User: The target is fibroblast growth factor 1 isoform X1 from Anabrus simplex, possibly just one domain of it, and the binder is an antibody Fv.

Target sequence: MSTRSCVTVFVLLLSRLCIDRFEFTSGEWPQPVREGNPHFNRRLQLVSETGYYLTILPNGHVKGADEDSDPYTILDVLAAGVGKVKLRGVETGLYLAMDDRGILYGSDDHQDGSTVFIERPFAQYNTYESKEHRGWFVAIRKNGTAKPGPHTKLSQKSTKFLPVRGD

Starting design: VH: QVQLVQSGAEVKKPGASVKLSCKASGYTFTSHFIHWVRQAPGQSLEWLGWISPNTGYTQYSQKFQDRVTITRDTSARTSYMELSSLRSGDTAVYFCARRATPSPYTPLEYWGKGTLVTVSS VL: DIQMTQSPDSLAVSLGERATINCKSSQSLLDDGVDDDLLAWYQQKPGQPPKVLIYWASNRASGVPDRFSASGSGTDFTLTISSLQAADVAVYYCHQYLEDPWTFGQGTKVEIK

In silico complex, binder last:
């Protein structure tokens, strides 16, 4: 179990009580980051400093929701290498992705590099930088819309997310 | 070379059901939604719904949601559309189509050739 | 549902002349999240599926000749064929992909005069 200094994770051992949240998909499932560490699957919500829950809708649209009860705000955080993650909407099975214009969307293509984000701590928050488009961050504007990657930077509230337990 | 190969023409009587197929090749089948769109003779295009081949999740046009069922078989790389309780107004060419990219912000770019369904008494 | 209305229903144009097709949506097609109008233009010839010409209201799809151009925003959109060729005889549709259900205009048939 990692410390809070790198990843703010609230997944408890008992988080597997209702269903096995570790979904095994050959070739796409992140390898254990630490020497054969057990399969690591965190179910949570990401709340932007602008006050919205990151949401992946069934049609692939990404936006912020202002209600914690919205089922599309519940995400699985999947390891994708050291300091790298994929974010999967639990309800839809879609992976958060960023296209070449910096537009966020939910993708069925979980093997695409567009679904990999670099997770870094920033005080009590995390930031999520596109692996394929370095310098572009996951962001939700103060009006609840996704902010395109080219308009993002670390100094902005819109790029900072507090992980909270999604149950 | 993305290809969507559709099943052959069908003739049905009112009240029957029809199940059409759309076999995909040239790309990873589970990476893009499949849409179904129909076109009655001399009329415009009418969207029926989509399916995520990865999860099986579907969304249907409200007009058809009580009669249409879209499914897929991932091992066969095939989507199916079933329309029940057919009536003469369901006579149309039924297309399957795929978006240009996995993004919902791109239009349908790859189309099957269509399957004619004729409903006559 | 977003209603899409094209004008005219049919259009006869001499070879080499300009053809103009208009499309009006019942509500704005601008998506605040992507800052683009989610409007496409399709060409359809008899017995064939539709072929996309324009996406995001004004962007030509790959392989589409530059005699095809499009403009507009919000609710009013235009497709222009600057110099009509025999191969351009077809039915043209505008299409919104902003929200479900996705809808199409009624079509504009373009013929040689």
């Amino acid at each position: 179990m990692s410390t809070r200094s790198c990843v703010t994770v609230f997944v408890l051992l008992l988080s597997r009580l209702c269903i096995d949240r570790f979904e095994f998909t050959s070739g796409e499932w992140p390898q254990p980051v630490r020497e054969g560490n057990p399969h690591f699957n965190r179910r949570l919500q990401l709340v932007s400093e602008t006050g919205y829950y990151l949401t992946i809708l069934p049609n692939g649209h990404v936006k912020g929701a202002d209600e914690d009860s919205d089922p599309y705000t519940i995400l699985d955080v999947l390891a994708a290498g050291v300091g790298k993650v994929k974010l999967r909407g639990v309800e839809t099975g879609l992976y958060l992705a960023m296209d070449d214009r910096g537009i966020l969307y939910g993708s069925d293509d979980h093997q695409d590099g567009s679904t990999v984000f670099i997770e870094r701590p920033f005080a009590q928050y995390n930031t999520y930088e596109s692996k394929e488009h370095r310098g572009w961050f996951v962001a939700i504007r103060k009006n609840g819309t996704a902010k395109p990657g080219p308009h993002t930077k670390l100094s902005q509230k819109s790029t900072k997310f507090l992980p909270v337990r999604g149950d | 070379q993305v290809q969507l190969v559709q099943s052959g023409a069908e003739v049905k009587k009112p009240g029957a059901s029809v199940k059409l197929s759309c076999k995909a090749s040239g790309y990873t089948f589970t990476s893009h939604f499949i849409h179904w769109v129909r076109q009655a003779p001399g009329q415009s295009l009418e969207w029926l719904g989509w399916i995520s081949p990865n999860t099986g999740y579907t969304q249907y046009s409200q007009k058809f949601q009580d009669r249409v069922t879209i499914t897929r078989d991932t091992s066969a790389r095939t989507s199916y559309m079933e329309l029940s309780s057919l009536r003469s107004g369901d006579t149309a060419v039924y297309f399957c189509a795929r978006r240009a990219t996995p993004s919902p912000y791109t239009p349908l770019e790859y189309w099957g050739k269509g399957t004619l369904v004729t409903v006559s008494s | 549902d977003i209603q899409m209305t094209q004008s005219p229903d049919s259009l006869a144009v001499s070879l080499g002349e300009r053809a103009t097709i208009n499309c009006k949506s019942s509500q704005s097609l601008l998506d605040d999240g992507v800052d683009d109008d989610l409007l496409a233009w399709y060409q359809q010839k008899p017995g064939q599926p539709p072929k996309v010409l324009i996406y995001w209201a004004s962007n030509r799809a790959s392989g589409v000749p530059d005699r095809f151009s499009a403009s507009g925003s919000g609710t009013d959109f235009t497709l222009t064929i600057s110099s009509l060729q025999a191969a351009d005889v077809a039915v043209y549709y505008c299409h919104q992909y902003l929200e479900d259900p996705w809808t199409f205009g009624q079509g504009t048939k373009v013929e040689i005069k």

What is the site like?

Expert: It spans strands and loops, mixing hydrophobic side chains with acidic and basic ones. Structures and outcomes here are computed, not measured, with each effect drawn from comparing modelled interfaces. Numbering runs sequentially along each chain, and each trial is compared with the parent, the best design so far.

User: What does light-chain p.Asp31Glu in CDR-L1 do?

Expert: It is predicted to boost binding greatly, and this variant becomes the parent. The starting design cannot be placed reliably on the target, whereas this one can. Yet light-chain Glu31 makes no consistent contact, so the contacts do not explain the gain.

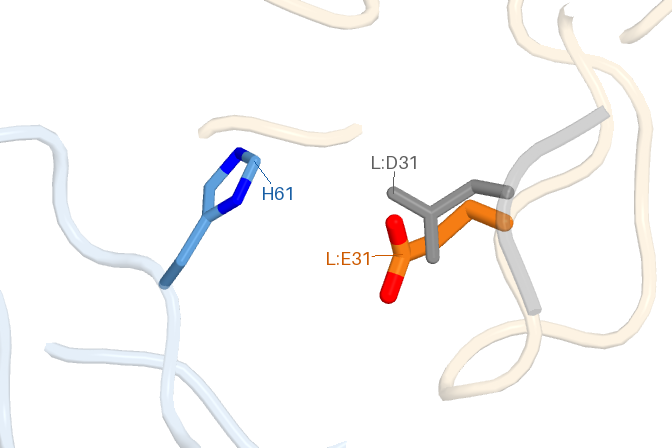
Light-chain p.Asp31Glu near target His61, with the old side chain gray, the new one orange and target residues blue. Here and below, any dashes link polar atoms that lie close in one sampled model; a bond that most other predictions lack is treated as absent in the text.

User: And light-chain p.Trp56Asp in CDR-L2?

Expert: The calculation is essentially indifferent, so the parent stays. The tryptophan lies against target Arg101, while the aspartate forms a salt bridge with it. Charge pairing may roughly repay the loss of the broad aromatic surface.

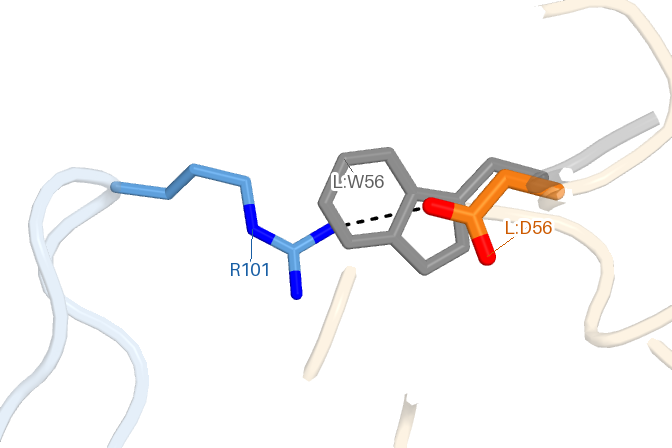
Light-chain p.Trp56Asp beside target Arg101.

User: What about heavy-chain p.Thr30Ser and p.Ser31Leu with light-chain p.Gly33Tyr and p.Asp36Asn?

Expert: The set is strongly disfavored by the calculation and is dropped. In the parent's CDR-H1, Thr30 grazes target Asp108 and Ser31 rests against target Asp109. In its CDR-L1, Gly33 skims target Ile103, Ala146 and Pro148, and Asp36 forms a salt bridge with target Arg101. The variant has no reliable placement. Added bulk or the lost charge could be responsible, but no change is isolated.

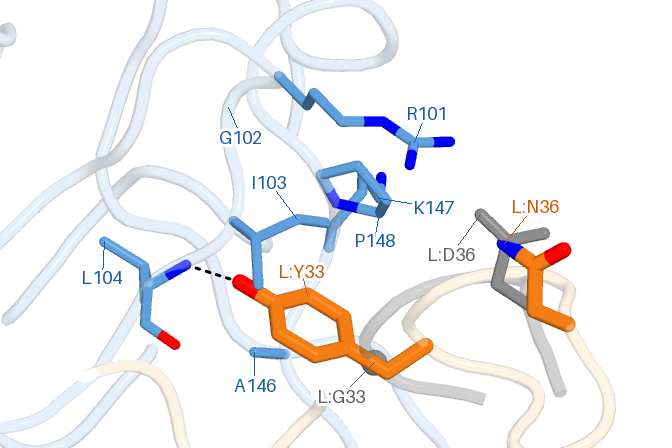
Light-chain p.Gly33Tyr and p.Asp36Asn with target Arg101, Ile103, Ala146 and Pro148.

User: How do heavy-chain p.Asn54Gly and p.Tyr57Arg in CDR-H2 fare?

Expert: They are favored by the calculation, and both are carried forward. Where Asn54 leaned on target Asp108, Gly54 hydrogen-bonds to it through the backbone, perhaps because glycine lets the loop turn more freely. Tyr57 only brushed target Glu91 and Thr92, whereas Arg57 lies against target Pro58. Heavy-chain Pro102 also gains contact with target Tyr105. The credit belongs to the pair.

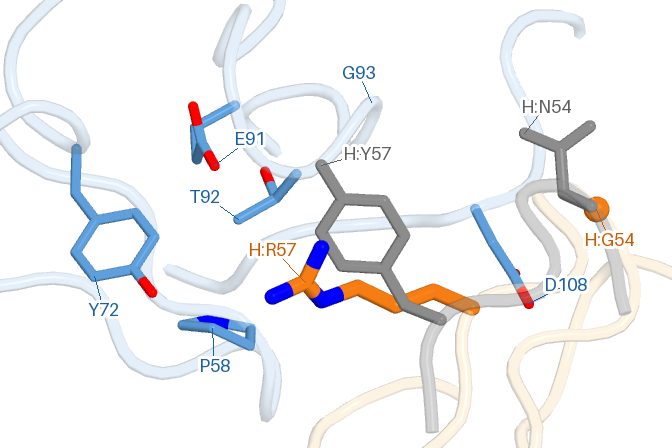
Heavy-chain p.Asn54Gly and p.Tyr57Arg with target Pro58, Glu91, Thr92 and Asp108.

User: What happens with heavy-chain p.Ser52Thr, in the same loop?

Expert: Predicted binding is about level, and the parent is kept. Threonine still touches target Asp108 but lacks the serine's hydrogen bond, while the heavy-chain Thr55 backbone gains one to that aspartate. Heavy-chain Arg57 moves from target Pro58 to Thr92, and heavy-chain Phe33 leaves target Leu94 and Asp108. Gains and losses appear to cancel.

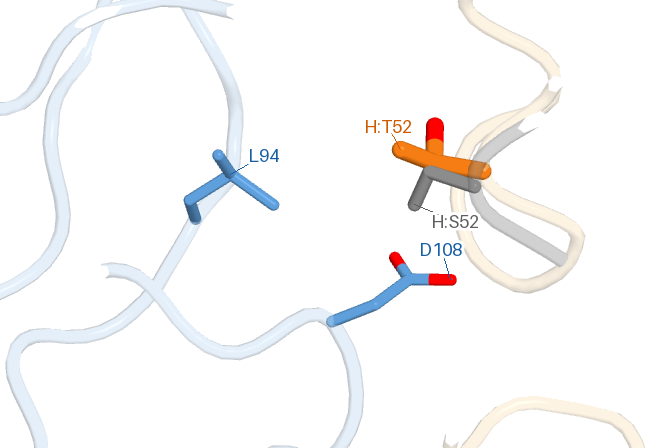
Heavy-chain p.Ser52Thr with target Leu94 and Asp108.

User: And heavy-chain p.Thr30Gln, p.Phe33Ile, p.Pro102Arg and p.Pro104Thr together?

Expert: They are predicted to diminish binding sharply and are discarded. The parent's Thr30 only skims target Asp108 and Asp109, but its Phe33 sits against target Asn59, Leu94 and Asp108. In CDR-H3, both prolines meet target Tyr105, and Pro104 also covers target Gly60 and His61. The variant finds no dependable pose. Losing these rings plausibly costs both fit and loop rigidity, though the blame cannot be divided.

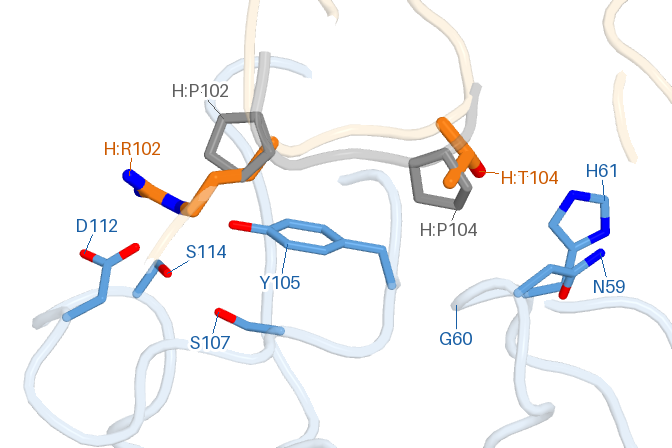
Heavy-chain p.Pro102Arg and p.Pro104Thr, laid onto the parent's pose, with target Gly60, His61 and Tyr105.

User: What does heavy-chain p.Pro53Asp in CDR-H2 do?

Expert: The calculation disfavors it heavily, so proline stays. Pro53 just brushes target Asp108, and the aspartate holds no lasting contact. Heavy-chain Ser31 gains a hydrogen bond to target Asp109 and heavy-chain Thr55 meets target Asp108. However, heavy-chain Phe33 loses target Asn59 and Leu94, and heavy-chain Trp50 loses target Pro58. The proline may therefore matter by positioning its neighbors.

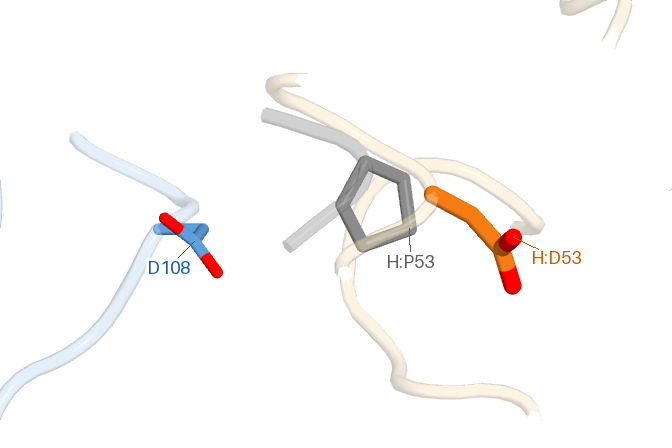
Heavy-chain p.Pro53Asp near target Asp108.

User: How about heavy-chain p.Tyr105His with light-chain p.Leu98Glu?

Expert: This pair is predicted to diminish binding and is not kept. The CDR-H3 tyrosine nestles against target His61 and Ile103 and hydrogen-bonds to the backbone of target Val62. The shorter histidine makes only glancing contacts. In CDR-L3, leucine and glutamate alike just graze target His61. Heavy-chain Arg99 and Pro104 gain contact with target Asn59, but the heavy-chain Gly54 hydrogen bond and Pro102 contact disappear. Losing the tyrosine is the likelier cause, though it is not tested alone.

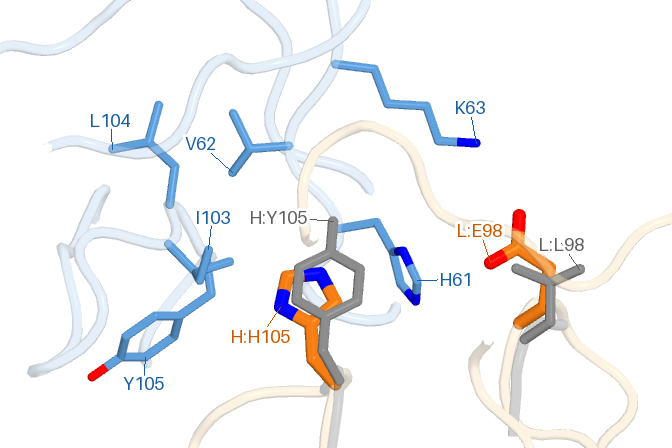
Heavy-chain p.Tyr105His and light-chain p.Leu98Glu with target His61, Val62 and Ile103.

User: What about heavy-chain p.Pro53Arg?

Expert: It is disfavored by the calculation, and the parent stands. Despite its complementary charge, arginine only brushes target Asp108, as proline does, so the contacts do not account for the drop. With both charges faring poorly here, loop shape seems a better explanation than electrostatics.

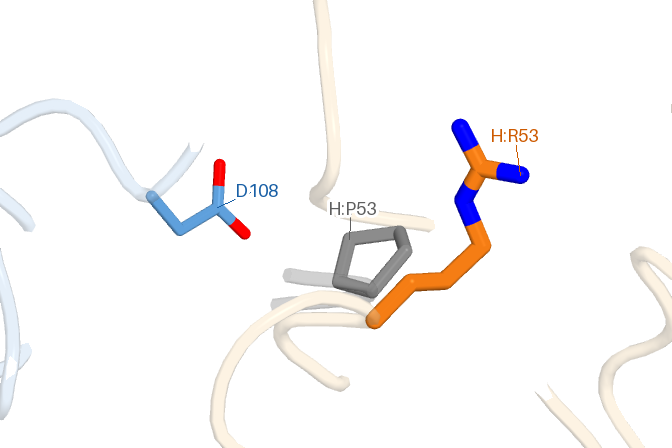
Heavy-chain p.Pro53Arg near target Asp108.

User: And heavy-chain p.Arg57His with light-chain p.Asp36Leu?

Expert: The prediction hardly moves, and neither change is adopted. Histidine gives up the arginine's contact with target Pro58, and leucine trades the salt bridge to target Arg101 for a light touch on target Ile103. The backbone hydrogen bond to target Arg141 passes from light-chain Asp32 to Gly33. Light-chain Asp32 also leaves target Thr145, and heavy-chain Gly54 loses its bond to target Asp108. Why these losses cost so little is unclear.

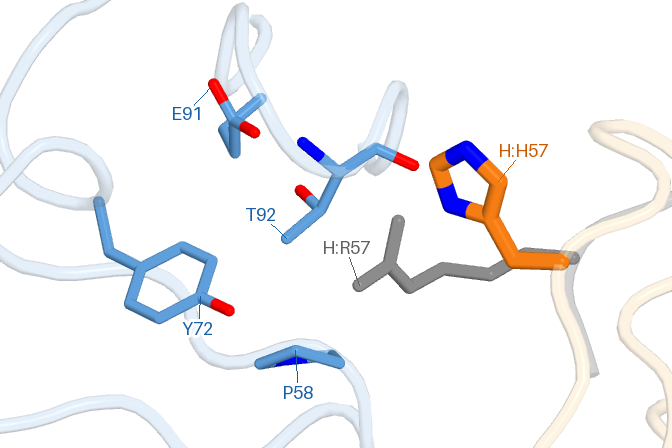
Heavy-chain p.Arg57His with target Pro58, Glu91 and Thr92.

User: How does heavy-chain p.Pro53Tyr do?

Expert: A steep fall in binding is predicted, so proline remains. Its faint contact with target Asp108 gives way to a complex that cannot be modelled with confidence. Acidic, basic and aromatic replacements all fare worse, suggesting that CDR-H2 relies on proline's compact ring and restricted backbone.

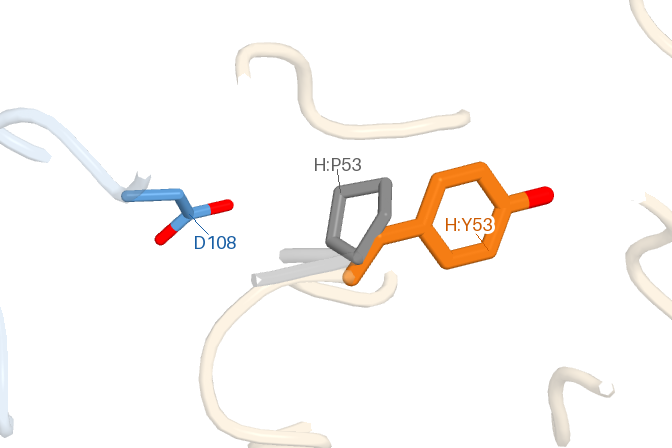
Heavy-chain p.Pro53Tyr near target Asp108.

User: What comes of light-chain p.Asp32Glu in CDR-L1?

Expert: It is predicted to boost binding and gives the new parent. Glutamate keeps the aspartate's backbone hydrogen bond to target Arg141 and its contact with target Thr145, and adds a hydrogen bond to target Asn143. The extra methylene probably supplies the reach, outweighing a lost contact between heavy-chain Ser31 and target Asp109.

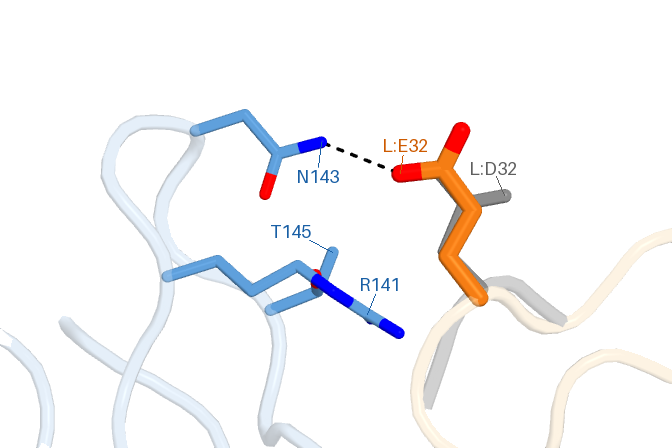
Light-chain p.Asp32Glu with target Arg141, Asn143 and Thr145.

User: What about heavy-chain p.Thr30Glu, p.Ser52Thr and p.Thr106Asp with light-chain p.Asp36Glu?

Expert: The combination is favored by the calculation and is carried forward whole. In CDR-H3, Asp106 forms a salt bridge with target Arg101, where threonine had no stable contact. Heavy-chain Glu30 rests against target Asp109, which threonine only grazed. Light-chain position 36 has no persistent contact in this parent or in the variant.

Heavy-chain Thr52 again touches target Asp108 without a hydrogen bond, while the heavy-chain Thr55 backbone supplies one. Heavy-chain Arg57 leaves target Pro58 to hydrogen-bond with the backbone of target Glu91 and Thr92, and heavy-chain Phe33 loses target Asp108. The salt bridge is a plausible contributor, but only p.Ser52Thr has been tried alone, with a neutral result.

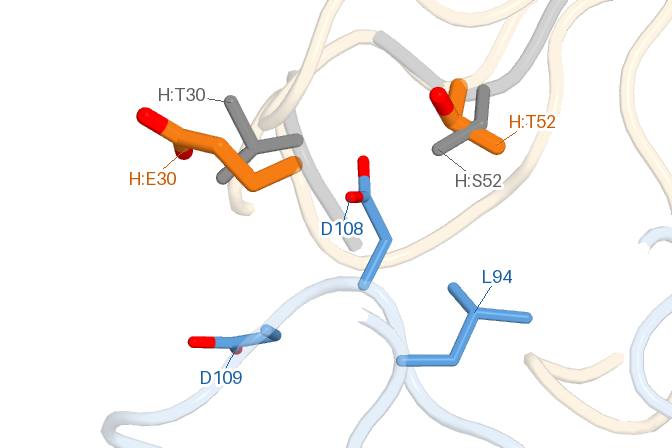
Heavy-chain p.Ser52Thr and p.Thr30Glu with target Leu94, Asp108 and Asp109.

User: And heavy-chain p.Thr52Ser, p.Arg57Glu, p.Ala100Ser and p.Pro104Ser?

Expert: Together they are strongly disfavored by the calculation, leaving the parent in place. Ser52 regains its hydrogen bond to target Asp108, but Glu57 loses the arginine's bonds to the target backbone and merely skims target Thr92. Ser104 hydrogen-bonds to the backbone of target Gly60 but gives up the proline's contacts with target His61 and Tyr105. Heavy-chain position 100 has no regular contact either way.

Elsewhere, heavy-chain Thr55 meets target Gly93, Glu30 leaves target Asp109, and Asp106 comes close to the like-charged target Asp99. Lost contacts and repulsion may both contribute.

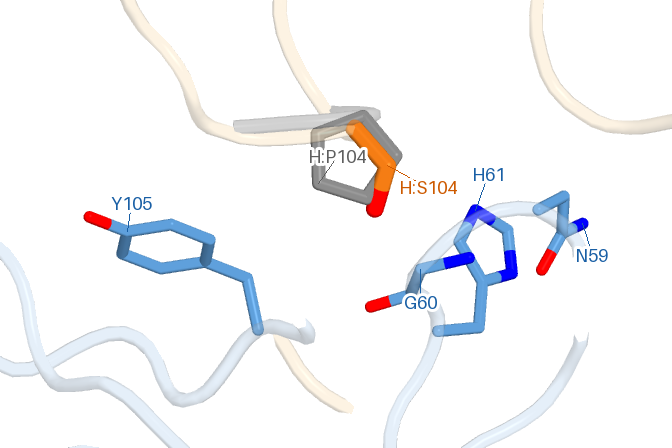
Heavy-chain p.Pro104Ser with target Gly60, His61 and Tyr105.

User: Which design is best overall?

Expert: It is the standing parent, with a confidently modelled interface and far better predicted binding than the start. It carries heavy-chain p.Thr30Glu, p.Ser52Thr, p.Asn54Gly, p.Tyr57Arg and p.Thr106Asp, plus light-chain p.Asp31Glu, p.Asp32Glu and p.Asp36Glu.

Its sequence: VH: QVQLVQSGAEVKKPGASVKLSCKASGYTFESHFIHWVRQAPGQSLEWLGWITPGTGRTQYSQKFQDRVTITRDTSARTSYMELSSLRSGDTAVYFCARRATPSPYDPLEYWGKGTLVTVSS VL: DIQMTQSPDSLAVSLGERATINCKSSQSLLEEGVDEDLLAWYQQKPGQPPKVLIYWASNRASGVPDRFSASGSGTDFTLTISSLQAADVAVYYCHQYLEDPWTFGQGTKVEIK

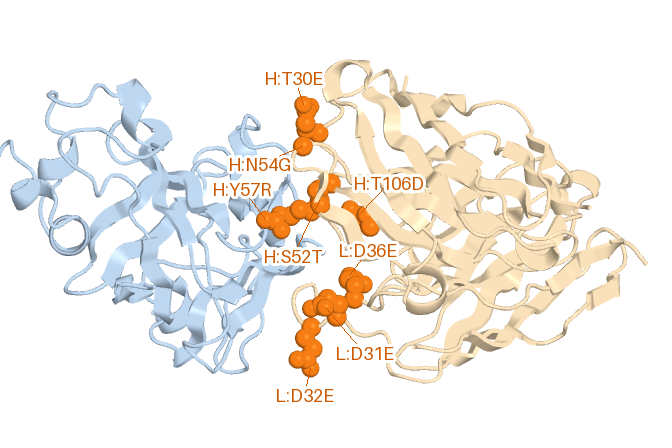
The final complex, with the target pale blue, the binder pale orange and side chains that differ from the start as orange spheres.

User: So what does this target want from a binder?

Expert: The predictions favor rings against its strands and the adjoining loop. Heavy-chain Pro102, Pro104 and Tyr105 cover target Gly60, His61, Ile103 and Tyr105, while heavy-chain Phe33 and Trp50 cover target Pro58, Asn59 and Leu94.

Around these, they favor well-placed polar groups. Heavy-chain Gly54 and Thr55 offer their backbone to target Asp108, beside a serine or threonine at position 52. Heavy-chain Arg57 reaches the backbone of target Glu91 and Thr92. Target Arg101 pairs with heavy-chain Asp106 and accepts either tryptophan or aspartate at light-chain position 56. Glutamate is preferred to aspartate at light-chain position 32, where it reaches target Asn143, and at 31, for reasons the contacts leave open.

The clearest thing to avoid is replacing heavy-chain Pro53, however little it touches. On evidence from combined changes only, the predictions also argue against removing the CDR-H3 prolines, shrinking heavy-chain Phe33 or Tyr105, or making heavy-chain position 57 acidic.